The target was the EH domain of the actin cytoskeleton-regulatory complex protein PAN1 from Kluyveromyces lactis.

Target sequence: DQAKFEKLFRSVVTPGSNTITGDQCRNILVKSGLQPHQLAKIWTLSDTNKAGVLLFPEFALAMYLVNSVLQGDSIPYELDSRTKAEVSSF

Starting nanobody, numbered sequentially along the chain: EVQLVESGGGLVQPGGSLRLSCAASGFTSSIQVTGWFRQAPGQEREFVALIIWRSGSTDYSDSAKGRFTISRDNAKNTVYLQMNSLKPEDTGVYFCAASRLFFPMRSPDDFDYWGQGTQVTVSS

Predicted starting complex, target first:
């Protein structure tokens, strides 16, 4: 799944960029059918560096969370420390 | 798992129409994306259209835009491809494909389940 998310990431980001903007990400995620408040929470959790853009590991987290919710899971209130550290260390 | 069965193919004249169906069975609640691909003899599978199950959002290849419409019947777990203004270059085997992952990419490698295909021949 990570390789598929990386392919999508590379197809959407501005050539030469290592980050996906909020607008670029929103254009993908609204197609999921999740409600805006769900997508906003997922964005907030995924932007672990609070940079206003996502690096690939953060984008992959966002895609994981979207797919998890689509499968019936709830959006976590917050990320556990291990997950946050792993995603933000890039 | 998930089984996909296509139907509705056949022989039509240029300018004609066909409606393809893709019936899903098995663990269908896991499907997030359904799409259509086609393959002419000696060619690679080519993306035609996809639909996102939950949102109904669609995407089309350049060759399909304006002529083909993908749609879904939730009650029947069936996806349709309405093909209008058919041309000889539309000839090929049409495959239904589905993905367990919300992943709106157009590559055959992005899809987990495949039907057997249905032949569409557009010839005068």
């Amino acid at each position: 799944d990570q390789a598929k998310f990386e392919k999508l990431f590379r197809s959407v980001v501005t050539p030469g960029s290592n980050t996906i903007t909020g607008d670029q990400c929103r254009n993908i995620l609204v197609k999921s059918g999740l409600q805006p408040h769900q997508l906003a929470k997922i964005w907030t959790l995924s932007d672990t560096n609070k940079a206003g853009v996502l690096l690939f590991p953060e984008f992959a987290l966002a895609m994981y969370l979207v797919n998890s919710v689509l499968q019936g899971d709830s959006i976590p209130y917050e990320l556990d420390s291990r997950t946050k550290a792993e995603v933000s260390s890039f | 798992e998930v089984q996909l069965v296509e139907s509705g193919g056949g022989l039509v004249q240029p300018g004609g129409s066909l409606r393809l169906s893709c019936a899903a069975s098995g663990f269908t609640s896991s499907i997030q994306v359904t799409g259509w691909f086609r393959q002419a003899p000696g060619q690679e599978r080519e993306f035609v259209a996809l639909i996102i199950w939950r949102s109904g959002s669609t995407d089309y290849s350049d060759s399909a835009k304006g002529r083909f419409t993908i749609s879904r019947d939730n009650a029947k777990n069936t996806v349709y491809l309405q093909m209008n203004s058919l041309k000889p270059e539309d000839t090929g085997v049409y495959f239904c494909a589905a993905s367990r992952l919300f992943f709106p990419m157009r590559s055959p490698d992005d899809f987990d389940y495949w039907g057997q295909g249905t032949q569409v021949t557009v010839s005068s």

All structures and binding changes described here were predicted by a computational model, and none was measured.

## Mutant 1: Q32N, I52V, S55T, S107G

The first mutant combined Q32N in CDR1, I52V and S55T in CDR2, and S107G in CDR3. Binder Q32 had rested on target L70, and S55 had lain against target K31, hydrogen-bonding to its backbone. I52 and S107 had only grazed target K31 and K7, respectively. The prediction marked the set as affinity-enhancing, and it became the parent sequence.

N32 hydrogen-bonded to target N67 and Q71, V52 packed against target S32 and L70, and G107 made no lasting contact. T55 bonded to the backbone of target S32, while binder S57 took over the bond to K31. The smaller side chains at 32 and 52 may have let the loops settle closer, though no swap could be credited alone.

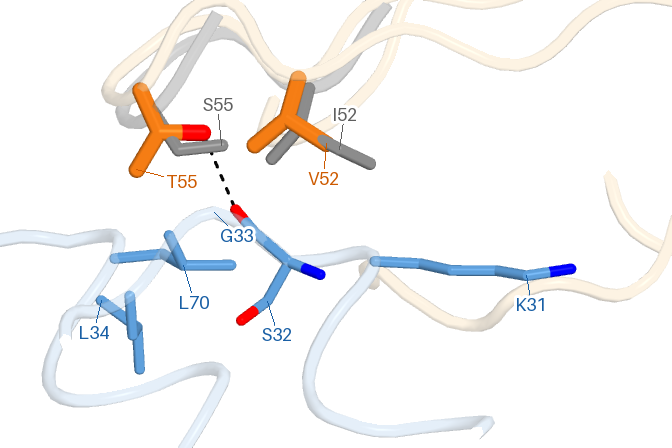
S55T and I52V near target K31, S32, G33, L34 and L70, with the old binder laid onto the new pose, old side chains in gray, new ones in orange and target residues in blue. Throughout, dashed lines are the polar contacts of just the one model drawn; some don't hold up in repeat predictions, and the text doesn't count them.

## Mutant 2: V52S, F102Q, M105Q

V52S, F102Q and M105Q replaced hydrophobic side chains with polar ones. V52 had touched target S32 and L70, and M105 target K7 and L8. F102 had sat among target K31, S32, M63 and L70, its backbone bonded to N67. The mutant was predicted to bind far more loosely than the parent sequence and was dropped.

No reliable bound arrangement emerged. Loss of nonpolar packing, perhaps chiefly that of the F102 ring, was a plausible cause.

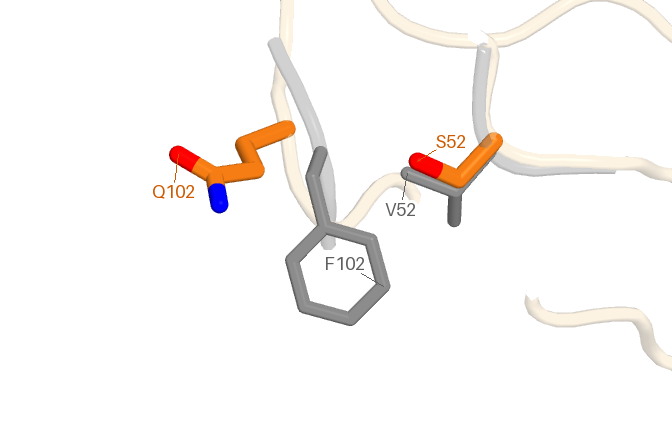
F102Q and V52S, with the old binder laid onto the new pose and no target residue near enough to draw.

## Mutant 3: L101E

L101E put a carboxylate in place of a CDR3 leucine that had lain against target D1, F5 and N67. Relative to the parent sequence, the modelled interaction was weaker, and the swap was discarded.

E101 touched target K4 instead, and binder N32 lost its hydrogen bonds to target N67 and Q71. A negative charge probably suited neither the ring of F5 nor the acidic D1.

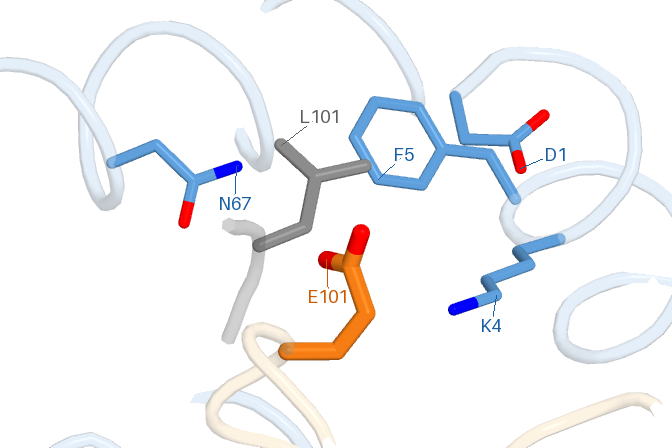
L101E with target D1, K4, F5 and N67.

## Mutant 4: F103G

F103G removed a CDR3 ring that had leaned on target K4 and L8. Here the swap raised predicted binding, and it joined the parent sequence.

G103 only brushed target L8 and M63, while binder L101 lost contact with target N67, and M105 with target K7. The contacts did not explain the gain. Glycine may have relieved crowding or allowed a more favorable loop conformation.

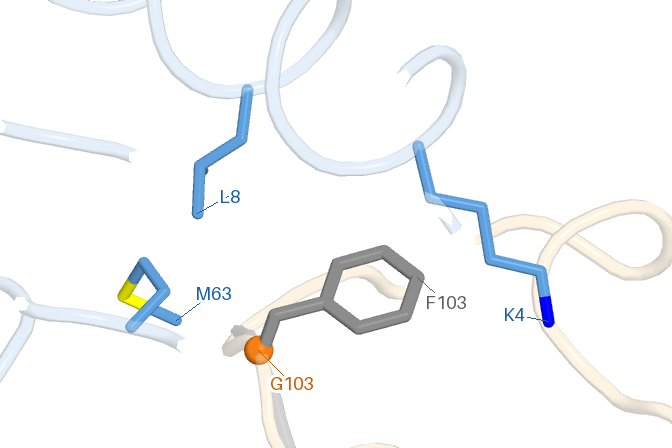
F103G with target K4, L8 and M63.

## Mutant 5: S57L, R100I, M105D

S57L in CDR2 came with R100I and M105D in CDR3. S57 had hydrogen-bonded to the backbone of target K31, R100 had formed a salt bridge with target D1, and M105 had scarcely reached target K4. The model classed the mutant as strongly affinity-reducing, and it was set aside.

L57 lay against target K31 and G33 without the hydrogen bond, and I100 and D105 made only marginal contacts. The bridge to D1 disappeared, as did those from binder D110 to target K7 and from D112 to target K4. These polar losses together probably accounted for the drop.

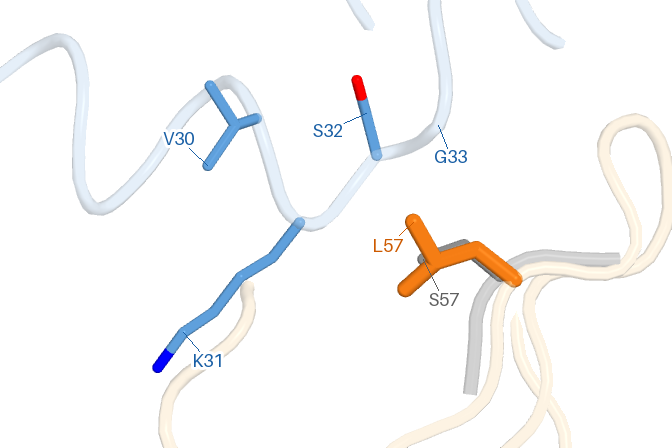
S57L with target V30, K31, S32 and G33.

## Mutant 6: P104D

P104D changed a CDR3 proline that had nestled against target L8, I28 and K31. The prediction was that this swap would leave binding about the same, so proline stayed.

D104 still touched I28 and K31 and formed a salt bridge with the lysine, but no longer reached L8. The new charge pair may have roughly repaid the lost nonpolar contact.

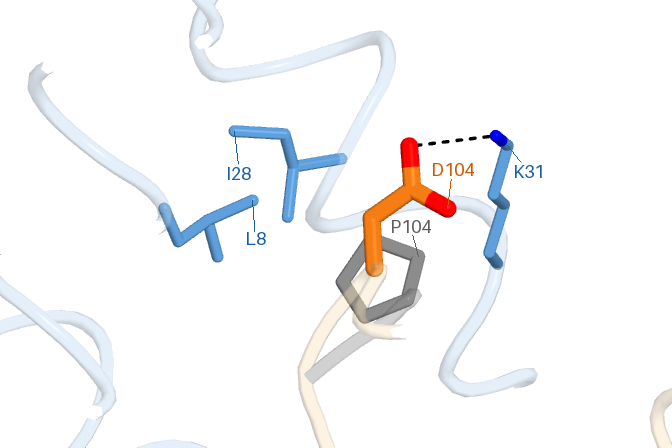
P104D with target L8, I28 and K31.

## Mutant 7: S30R, N32Q, V52T, S99A

S30R, N32Q, V52T and S99A spanned all three loops. N32 had hydrogen-bonded to target N67 and Q71, and V52 had rested on target S32 and L70. S30 and S99 had only skimmed target Q71 and K4, respectively. The computed verdict was a large loss of affinity, and the parent sequence stood.

Q32 lost the hydrogen bonds, T52 kept target S32 but not L70, and R30 and A99 remained peripheral. The longer amide at 32 and the hydroxyl at 52 may both have fitted poorly around L70.

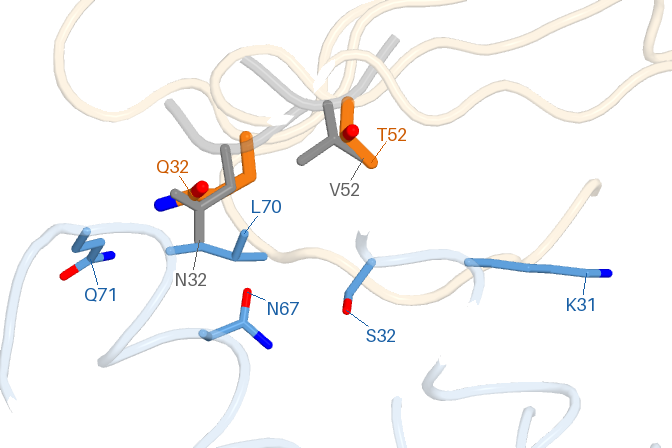
N32Q and V52T with target K31, S32, N67, L70 and Q71.

## Mutant 8: N32H, T55L, S57T, M105Q

This mutant carried N32H, T55L, S57T and M105Q. N32 had bonded to target N67 and Q71, T55 and S57 had bonded to the target backbone at S32 and K31, and M105 had grazed target K4. Binding was expected to be much looser than in the parent sequence, and no swap was kept.

The model could not place the binder with confidence, leaving no contacts to interpret. Leucine at 55 lacked a hydroxyl, and disturbing several hydrogen-bonding positions at once may have been too much.

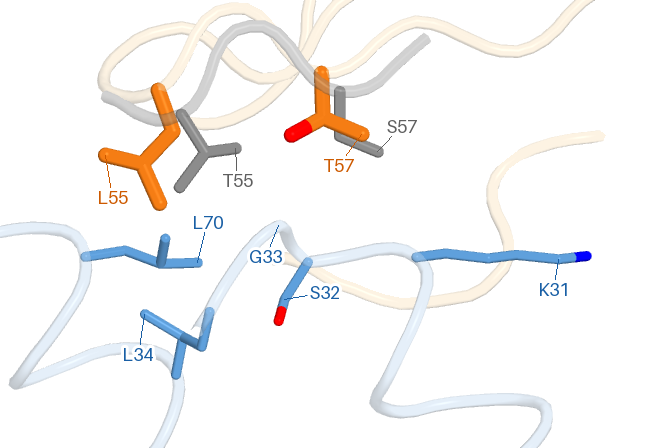
T55L and S57T with target K31, S32, G33, L34 and L70.

## Mutant 9: S57L

S57L was now made alone, removing the serine that had bonded to the backbone of target K31. Compared with the parent sequence, the predicted interaction was weaker, and serine was retained.

L57 again lay on target K31 and G33, and binder R54 and L101 lost their packing against target L70 and F5, respectively. Nonpolar bulk apparently could not replace the hydrogen bond. The milder loss than in mutant 5 suggested that R100I, M105D or both had added to the damage there.

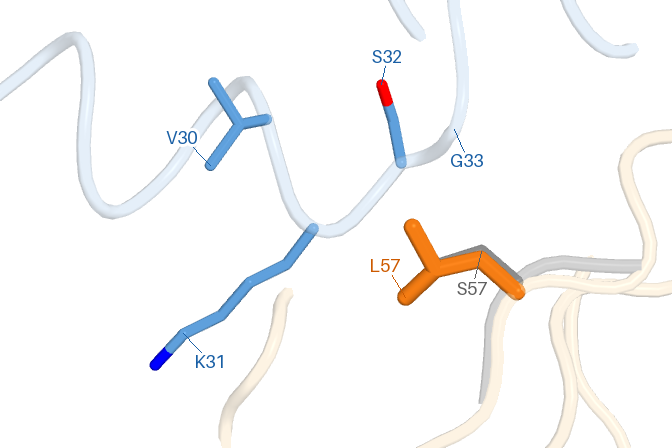
S57L beside target V30, K31, S32 and G33.

## Mutant 10: N32T, S99Q, M105D

N32T replaced the asparagine bonded to target N67 and Q71, while S99Q and M105D changed residues in faint contact with target K4. Here computed binding held roughly steady, and the parent sequence was unchanged.

T32 rested on target L70 without those hydrogen bonds, and Q99 and D105 hardly met the target. Unless the swaps offset one another, the N32 bonds were dispensable when a compact residue still covered L70. The tolerance of M105D also pointed toward R100I as the extra liability in mutant 5.

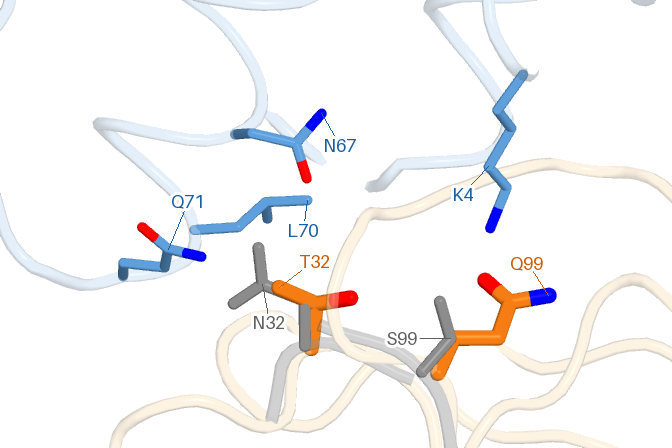
N32T and S99Q with target K4, N67, L70 and Q71.

## Mutant 11: I31L, S99A, M105L

I31L, S99A and M105L altered the fringe of the interface, where binder I31 had brushed target Q71, and S99 and M105 target K4. The model classed the set as slightly affinity-enhancing, and it became the parent sequence.

L31 and A99 stayed marginal, but L105 packed against target K7 and L8. The backbone of binder L101 gained a hydrogen bond to target K4, while D112 lost its salt bridge to that lysine. The nonpolar fit of L105 was a plausible source of the small gain, though it was not tested alone.

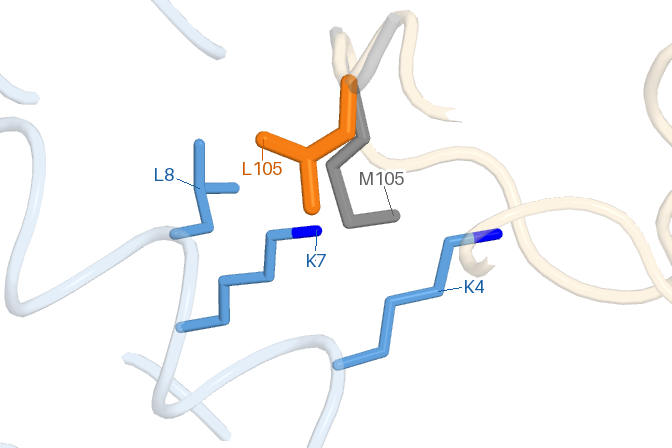
M105L with target K4, K7 and L8.

## Mutant 12: T28I

T28I changed a CDR1 residue with no persistent target contact. With this swap, predicted binding would probably be untouched, and it was not adopted.

Binder I28 likewise stayed clear of the target, which probably explained the indifference, although a few hydrogen bonds shifted elsewhere.

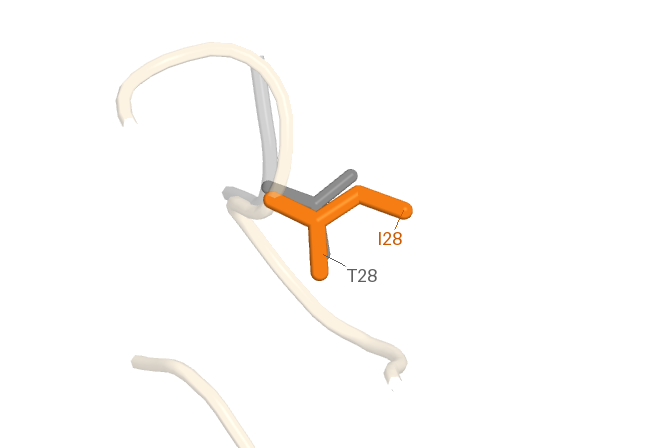
T28I, with no target residue near enough to draw.

## Mutant 13: R54N, L101R, F102W

R54N in CDR2 accompanied L101R and F102W in CDR3. R54 had lain on target L70 and G72, bonding to the L70 backbone. L101 had touched target D1, F5 and N67, and F102 target K31, S32, M63 and L70. The prediction marked the combination as affinity-reducing, and it was dropped.

N54 kept the backbone bond but lost the packing. R101 added a salt bridge to target D1, and W102 also reached target I28, L29 and V66. These richer contacts did not explain the decline. Possible costs included the lost R54 packing, crowding by tryptophan, and repulsion as binder D112 came near target D1.

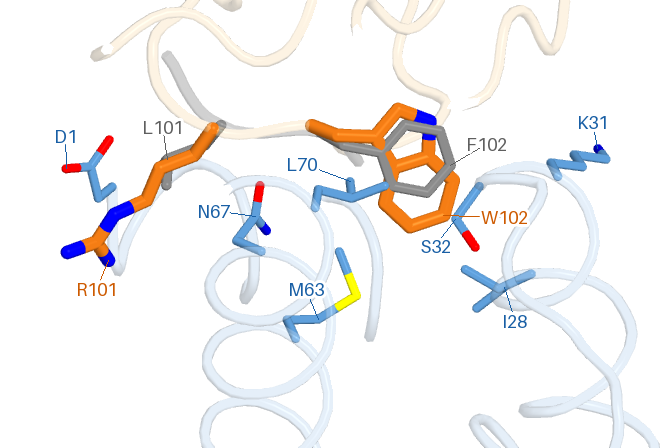
F102W and L101R with target D1, I28, K31, S32, M63, N67 and L70.

## Mutant 14: D110H

D110H replaced a CDR3 aspartate that had formed a salt bridge with target K7 and, through its backbone, a hydrogen bond to target K4. The mutant was predicted to bind more loosely than the parent sequence, so aspartate stayed.

H110 preserved the backbone bond but not the salt bridge, and binder R100 came close to the similarly charged target K4. A negative charge seemed to be needed beside these lysines.

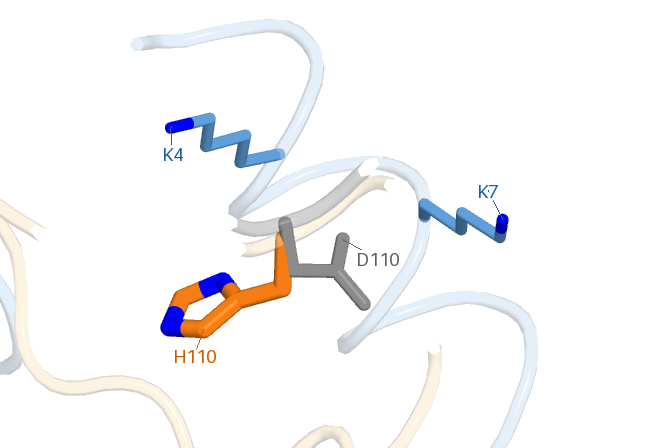
D110H with target K4 and K7.

## The final design and the target's preferences

The best design was mutant 11, carrying I31L, Q32N, I52V, S55T, S99A, F103G, M105L and S107G. Its predicted binding was far better than that of the starting nanobody, and its interface was modelled with moderate confidence.

Final sequence: EVQLVESGGGLVQPGGSLRLSCAASGFTSSLNVTGWFRQAPGQEREFVALIVWRTGSTDYSDSAKGRFTISRDNAKNTVYLQMNSLKPEDTGVYFCAAARLFGPLRGPDDFDYWGQGTQVTVSS

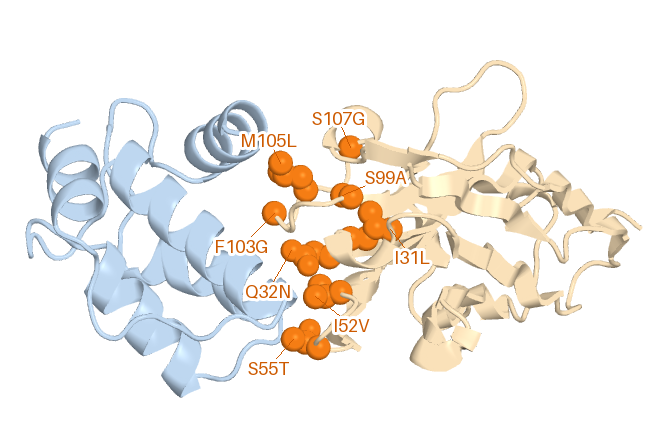
The whole final complex, with the target in pale blue, the binder in pale orange and side chains that differ from the start as orange spheres.

The predictions favored a nonpolar CDR3 surface, with L101 against target F5, F102 against target M63 and L70, and P104 and L105 around target L8. Glycine was preferred to phenylalanine at 103, and aspartate was tolerated at 104, beside target K31. Target L70 was further covered by binder V52, R54 and a compact residue at 32. Around this core, the favored designs placed small hydroxyl residues at 55 and 57 along the backbone of target S32 and K31, and paired D110 with target K7 and, on less direct evidence, R100 with target D1.

The clearest things to avoid, each isolated by a single swap, were an acid at 101, a bulky hydrophobe at 57 and loss of the acid at 110. Polar residues at 52, and glutamine or tryptophan at 102, were also disfavored, but only in combination with other swaps.